Mutational analysis of a nanobody designed against a Pedobacter DUF4138 protein

The target is a DUF4138 domain-containing protein from Pedobacter.

Target sequence: MRTLKLIAIGFLWSIKVLYANDSLKVDHLIQKIANTHLSQIQSDANGKVNGQLSKVLIVGDSLFFKLQIANRSNLNYQIDFIRFYVRDLKTSKRTVTQEQELYPIVSSVNQNNALKAGASLNEVFVLKQFPISKTSALFIEVYEKSGSRHLYLKVKQKHILKAKAISSIFNQK

Starting nanobody, numbered sequentially along the chain: QVQLVESGGGLVQVGGSLRLSCVVSGSIGSLYNIGWYRQAPGKRREMVADITFSDKTNYAGSVKGRFTISRDNAKKTSYLQMNNVKPEDTGVYYCRLGQFGRYWGQGTQVTVSS

Modelled complex:
């Protein structure tokens, strides 16, 4: 009975350590990806505000999405929200569009300032693997606060299936 | 779907303390960020504090040293401990899933009285 208690205590402590290490690893990878050039797979522009999505990266069951937003206008650009959702691409009579909204981790804390004229930002979003088919797509939508310069990015299943292993980028010396 | 529900608001006297809770429910993983915001009557909604999935915290200057954000991942709950409250802390307090999330809780009223 004493030996069982010691084993159980050690097991719970190991579980806490594993969770802490996973969070630090994800946070570290987010920062590395934010500072790494990656090829663009999707883009959109509205009123001289540009959005670019980079090649999707993967570690384990986690997908990493790098979004670059550049304000090439003479006006401040403030992001209201960014939504991620999967939706069927098929359209038919009386088809009710079903959206599966996704809730990624985002790389930055407290960016409440407007993106000034000429400025840009890089944001890395992390999602666990999610269901997506050839007949559906992931949508990434950026909404401007108190304005209409929204951005719409469509990511097909092929971009997800072709996600590049992070080890192939950071283990190349 | 994900839902955020705030609780713990109410009437509190100047210099007093209050603890707000934000429960996140629905299909969400263990790695998420939570932000607390407030809106006073006639004013814009402003950030108060946020906490990342890695437990990094950030605070508005007006609440530093008085408020503490924390979370319990097992309960999917964030806490905002409000100490030494001032009349200007009066407002509706909201939690938000991440800095860019579109979902807000319904809000909980905090009223600081003298």
């Amino acid at each position: 009975m004493r030996t069982l208690k010691l084993i159980a205590i050690g097991f719970l402590w190991s579980i806490k350590v594993l969770y802490a290490n996973d969070s630090l690893k994800v946070d570290h990878l987010i920062q590395k990806i934010a500072n790494t050039h990656l090829s663009q797979i999707q883009s959109d522009a509205n009123g001289k505000v540009n959005g670019q999505l980079s090649k999707v990266l993967i570690v384990g069951d986690s997908l990493f999405f790098k979004l670059q937003i550049a304000n090439r206008s003479n006006l401040n650009y403030q992001i209201d929200f960014i939504r991620f959702y999967v939706r069927d691409l098929k359209t038919s009579k009386r088809t009710v569009t079903q959206e599966q909204e996704l809730y990624p981790i985002v790389s930055s804390v407290n960016q409440n300032n407007a993106l000034k004229a000429g400025a840009s930002l890089n944001e890395v979003f992390v999602l666990k693997q999610f269901p997506i088919s050839k007949t559906s797509a992931l949508f990434i939508e950026v909404y401007e606060k108190s304005g209409s310069r929204h951005l719409y990015l469509k990511v097909k299943q092929k971009h997800i299936l072709k996600a590049k292993a992070i080890s192939s980028i950071f283990n190349q010396k | 779907q994900v839902q955020l529900v705030e609780s713990g608001g109410g009437l509190v006297q100047v210099g007093g303390s209050l603890r707000l809770s934000c429960v996140v429910s629905g299909s969400i993983g263990s790695l998420y960020n939570i932000g607390w915001y407030r809106q006073a009557p006639g004013k814009r909604r402003e950030m108060v504090a946020d906490i990342t999935f890695s437990d990094k915290t950030n605070y508005a200057g007006s609440v530093k040293g008085r408020f503490t954000i924390s979370r319990d991942n097992a309960k999917k709950t964030s806490y905002l401990q409000m100490n030494n409250v001032k009349p200007e802390d009066t407002g509706v307090y909201y939690c938000r899933l991440g800095q860019f999330g579109r979902y807000w809780g319904q809000g909980t009223q905090v009223t600081v009285s003298s």

All structures and binding outcomes here are computed predictions, and none has been checked by experiment.

The first variant changes the binder's N to H at position 33 in CDR1 and G to N at position 101 in CDR3. N33 hydrogen-bonds to the backbone of target V106, and G101 grazes target F81. The prediction is a worse binder than the starting design, which remains the incumbent. Both new residues make only marginal contact, and the lost hydrogen bond may explain the decline.

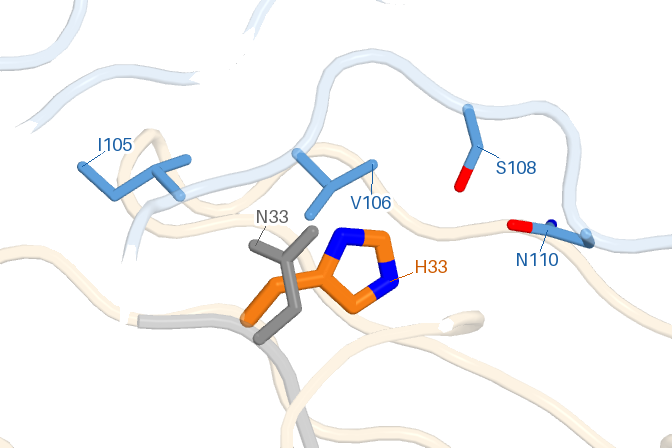
N to H at position 33, with the old side chain gray, the new one orange and target I105, V106, S108 and N110 blue. Throughout, dashed lines are the polar contacts of just the one model drawn; some don't hold up in repeat predictions, and the text doesn't count them.

The next variant pairs S to L at position 54 in CDR2 with R to H at position 102 in CDR3. S54 rests on target D27, while R102 lies against target F81 and the like-charged R83 and forms a salt bridge with E101. Predicted affinity sinks far below the incumbent's. No reliable complex emerges, so neither mutation can be singled out.

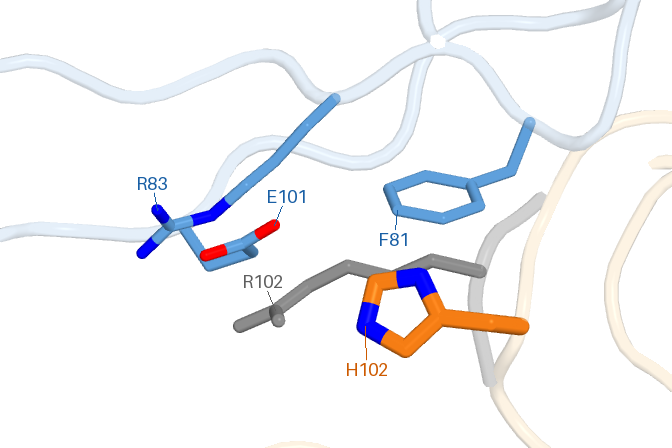
R to H at position 102, beside target F81, R83 and E101.

Q to E at position 99 in CDR3 is combined with R to M at position 102, replacing the binder's contacts with the target Q111 backbone and with F81, R83 and E101. Computed affinity is greatly decreased. The binder has no dependable placement; repulsion between E99 and target E123 is one possible contributor.

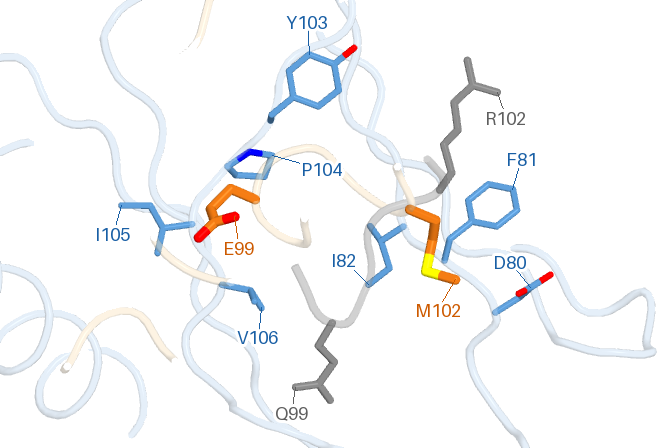
Q to E at position 99 and R to M at position 102, overlaid on the incumbent's pose near target F81, I82 and V106.

R to F at position 102 is then tested alone, at the same patch of target F81, R83 and E101. With it installed, the binder is expected to prove far inferior. Its binding mode becomes uncertain, showing that a change here alone can disrupt the modelled complex. A rigid ring may fit poorly where flexible arginine is accommodated.

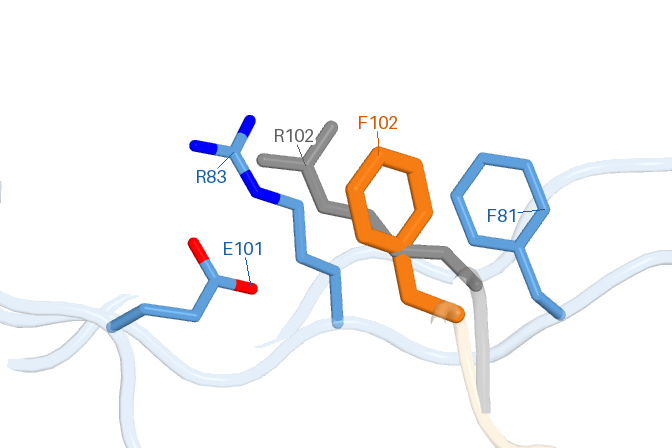
R to F at position 102, beside target F81, R83 and E101.

F to R at position 100 accompanies R to Y at position 102. F100, in CDR3, nestles among target I79, I82, V106, E123 and F125 and shares a backbone hydrogen bond with I82. This is predicted to be a worse binder. R100 keeps that bond and gains a salt bridge to target E123 and a hydrogen bond to N113, but gives up most of the hydrophobic contacts. Y102 touches only target F81, and binder Q99 releases target Q111. The new polar contacts apparently do not repay these losses.

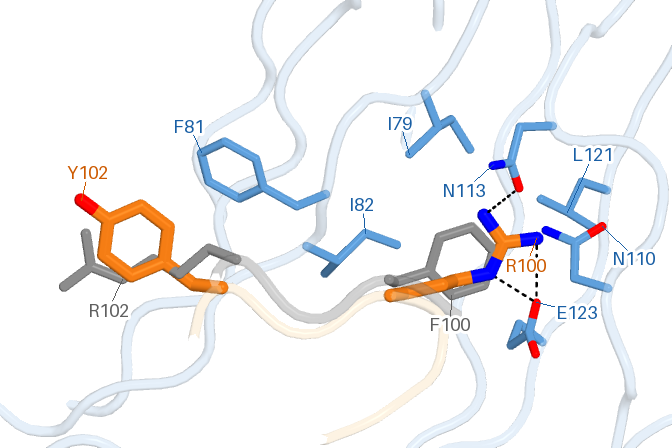
F to R at position 100 and R to Y at position 102, near target F81, I82, N113 and E123.

Another variant carries N to M at position 33 and F to L at position 53 in CDR2. N33 bonds to the target V106 backbone, and F53 covers target I105 and the helical residues S23, V26, D27 and I30. Modelled affinity falls below the incumbent's. M33 touches V106 without a hydrogen bond, L53 reaches only V26 and D27, and binder K56 loses its salt bridge to target D27. Both the missing bonds and the reduced coverage plausibly matter.

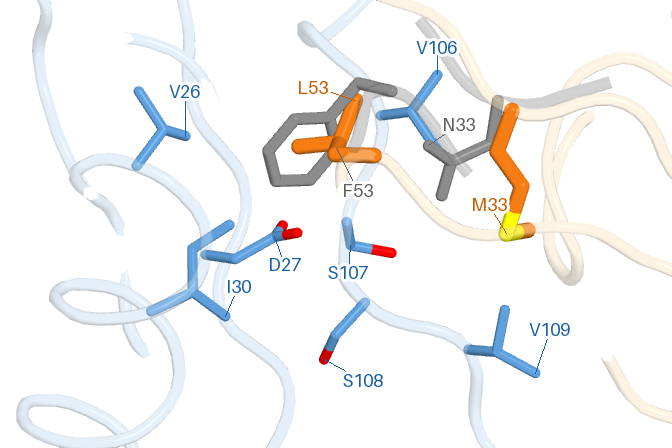
F to L at position 53 and N to M at position 33, near target V26, D27, I30 and V106.

S to N at position 27 in CDR1 comes with Q to K at position 99. S27 brushes target Y103, and Q99 bonds to the target Q111 backbone. Predicted affinity is increased, and this variant becomes the incumbent. N27 stays peripheral, whereas K99 keeps the backbone bond, adds hydrogen bonds to the target S108 backbone and Q111 side chain, and forms a salt bridge with E123. Charge pairing is the likely benefit, although the mutations are not tested separately.

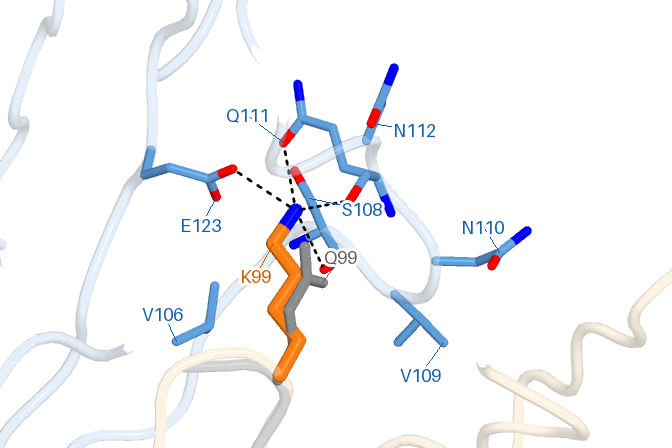
Q to K at position 99, among target S108, Q111 and E123.

On this background, N to M at position 33 is joined by K to Y at position 99, replacing residues bonded to target V106, S108, Q111 and E123. With both in place, the binder is expected to be inferior. M33 makes no lasting contact, Y99 only skims target S107, and binder F53 and K56 lose contacts with the target helix. The polar interactions at these positions seem hard to replace with bulk.

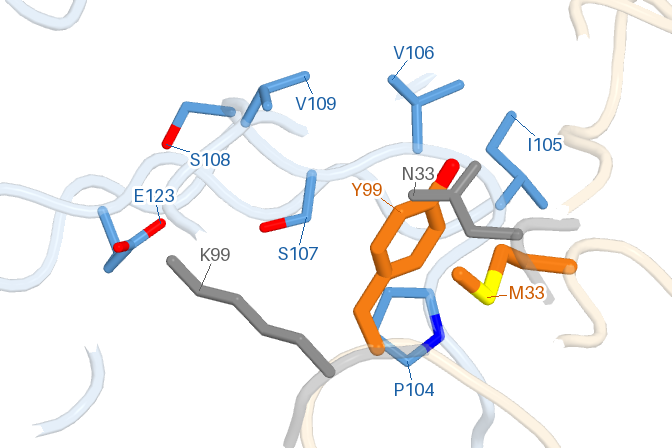
K to Y at position 99 and N to M at position 33, near target V106, S107, S108 and E123.

F to A at position 100 and R to M at position 102 alter the residues facing the target's I79, I82 and F125 cluster and its F81, R83 and E101 patch. The prediction is a much worse binder. No convincing pose is found. Alanine presumably leaves the hydrophobic cluster uncovered, though methionine may contribute too.

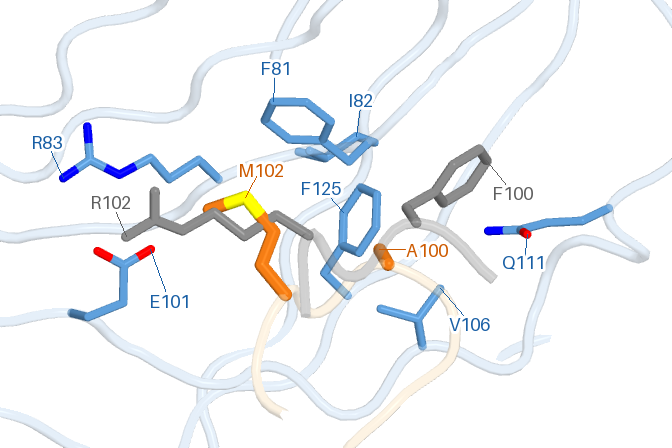
F to A at position 100 and R to M at position 102, near target F81, I82, E101 and F125.

N to L at position 58 changes a CDR2 residue that hydrogen-bonds to target N110. Predicted affinity stays about level with that of the incumbent, which is retained. L58 lies against target V109 and N110, so nonpolar contact may roughly offset the lost bond.

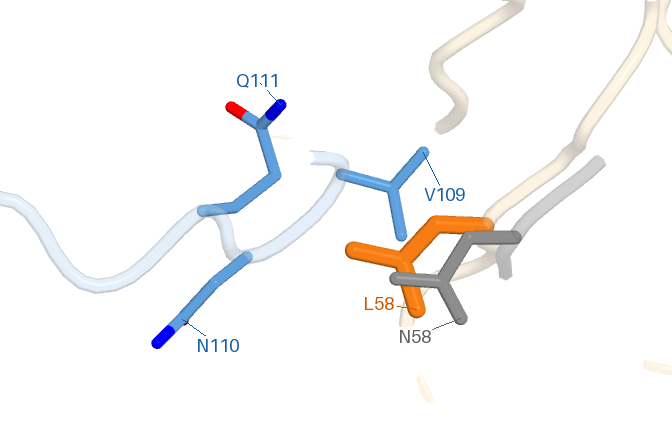
N to L at position 58, beside target V109, N110 and Q111.

I to L at position 51 affects a CDR2 residue that scarcely reaches target V109. Computed affinity is increased, and the mutation is carried forward. L51 itself has no persistent target contact. Binder F53 gains target V106 and S107, and binder S54 hydrogen-bonds to target D27, although CDR3 loses some packing. The benefit is probably indirect, through the positioning of CDR2.

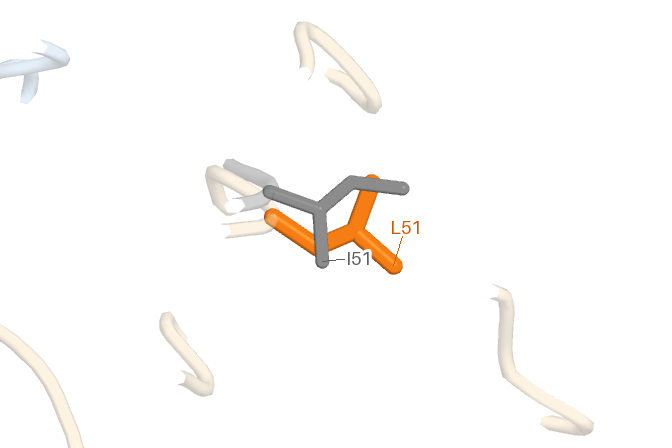
I to L at position 51, with no target residue close enough to draw.

D to V at position 50 and T to G at position 52 change the flanking CDR2 residues, both lightly touching target S108 and V109. With these installed, the binder is expected to prove far inferior. It cannot be placed with confidence. Such slight contacts do not explain the loss, which may reflect a change in loop shape.

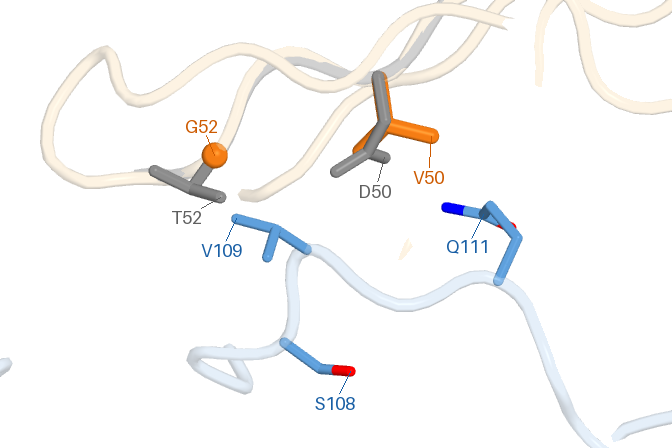
D to V at position 50 and T to G at position 52, overlaid on the incumbent's pose near target S108, V109 and Q111.

L to W at position 97 replaces a CDR3 residue with no stable target contact in the incumbent. This is predicted to be a much worse binder. No credible complex results; the large indole may crowd target Y103 or distort CDR3.

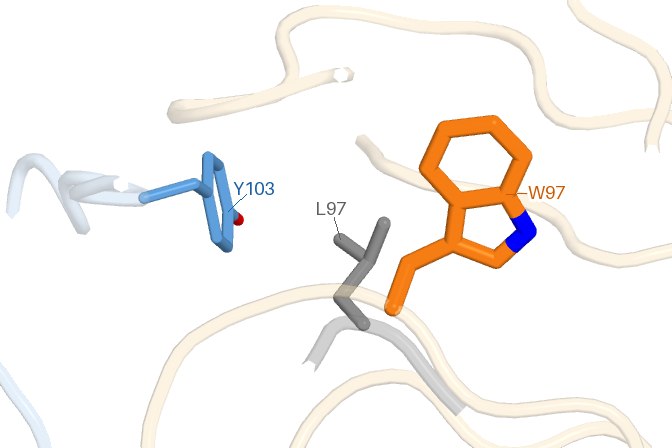
L to W at position 97, overlaid on the incumbent's pose beside target Y103.

Y to F at position 32 in CDR1 is paired with R to S at position 102. Y32 grazes target I105, and R102 still contacts target F81, R83 and E101. Predicted affinity rises far above the incumbent's, and both mutations are kept. F32 remains marginal and S102 touches only F81. Elsewhere, binder V2 and Y37 gain hydrogen bonds to target Y103 and N110, respectively, and binder N33 settles against target I105. The E101 salt bridge is thus dispensable here. Serine may relieve repulsion from R83 without the bulk of earlier replacements, but its effect cannot be separated from that of F32.

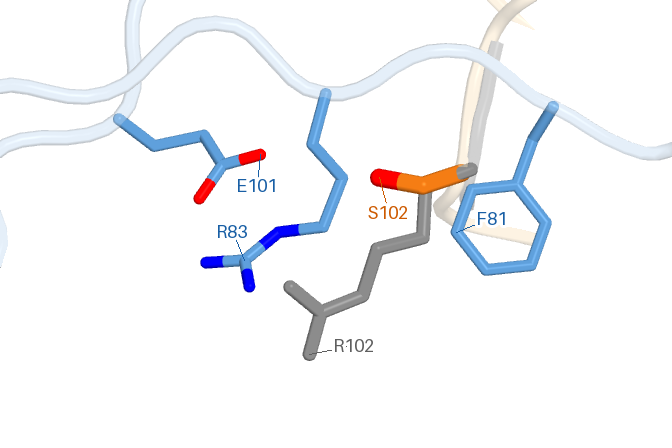
R to S at position 102, beside target F81, R83 and E101.

N to E at position 27 accompanies F to Y at position 53. N27 brushes target Y103, while F53 spans the target helix and I105 to S107. Modelled affinity is sharply decreased relative to the incumbent. E27 stays peripheral, and Y53 hydrogen-bonds to target D27 but loses S23 and S107. The hydroxyl may displace a closely fitted ring, though the added charge could also matter.

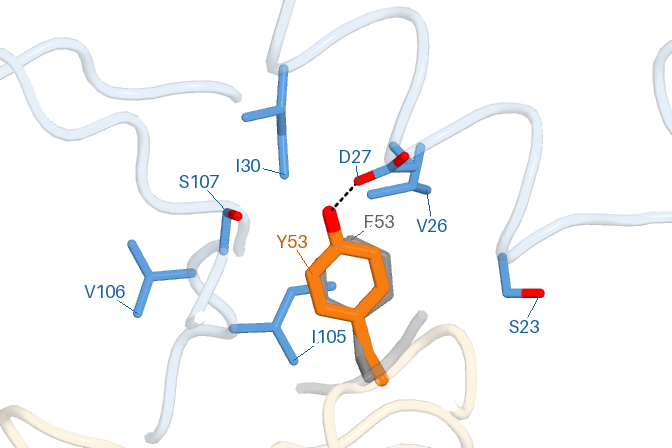
F to Y at position 53, among target S23, V26, D27, I30 and I105.

N to R at position 33 and N to P at position 58 replace asparagines bonded to the target backbone at V106 and N110, respectively. With this pair installed, the binder is expected to be far inferior. No trustworthy pose is obtained. Arginine may be too long for its site, and proline may strain the binder's backbone.

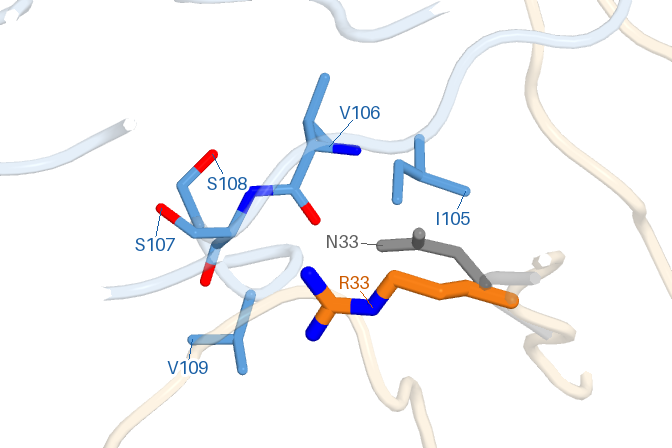
N to R at position 33, overlaid on the incumbent's pose near target I105 to V109.

F to Q at position 53 is combined with Y to H at position 103 in CDR3. F53 bridges the target's helix and loop, and binder Y103 rests on target E101 and Y103. The prediction is a much worse binder. H103 keeps both contacts and adds a hydrogen bond to E101, whereas Q53 retains only target I105. Loss of helix packing is the likelier cause.

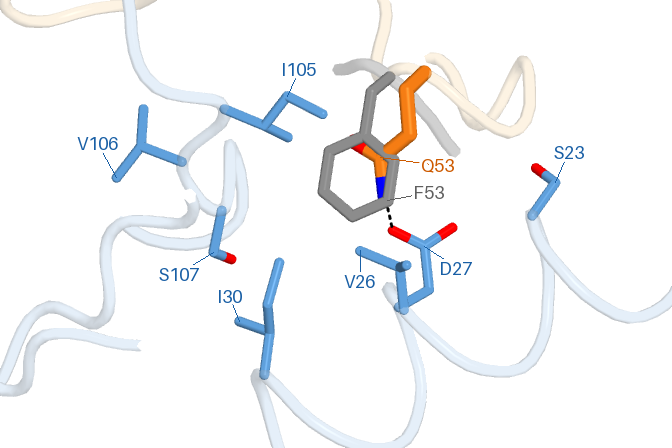
F to Q at position 53, among target S23, V26, D27, I30 and I105.

The best design overall carries S to N at position 27, Y to F at position 32, I to L at position 51, Q to K at position 99 and R to S at position 102. It is predicted to bind far better than the starting design, with a confidently modelled interface.

Final sequence: QVQLVESGGGLVQVGGSLRLSCVVSGNIGSLFNIGWYRQAPGKRREMVADLTFSDKTNYAGSVKGRFTISRDNAKKTSYLQMNNVKPEDTGVYYCRLGKFGSYWGQGTQVTVSS

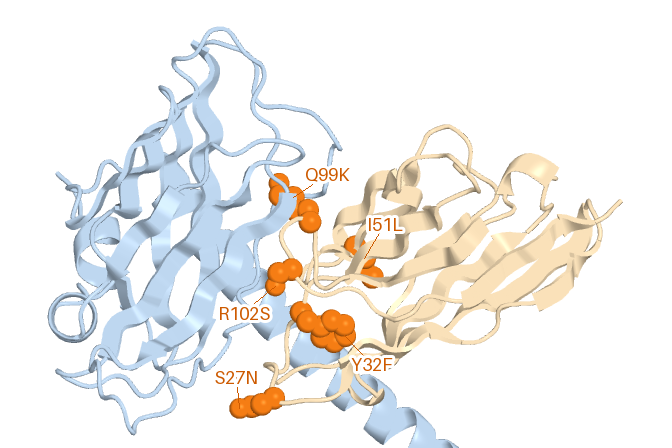
The final complex, with the target pale blue, the binder pale orange and the mutated side chains as orange spheres.

The predictions favor a binder anchored by phenylalanines: F53 between the target's S23 to I30 helix and I105 loop, and F100 against target I79, I82 and F125. Around them, they favor asparagine at binder position 33 for the target V106 backbone, and lysines at 56 and 99 for target D27 and E123. A small neutral residue at 102 appears to suit target F81 and R83, at least alongside binder F32. Leucine at 51 seems to help indirectly, while position 58 accepts asparagine or leucine.

The predictions disfavor phenylalanine at 102 and tryptophan at 97. On the weaker evidence of paired mutations, they also argue against other bulky replacements at 102, larger residues at 33, glutamate or tyrosine at 99, replacing D50 and T52 together, and giving up either phenylalanine anchor.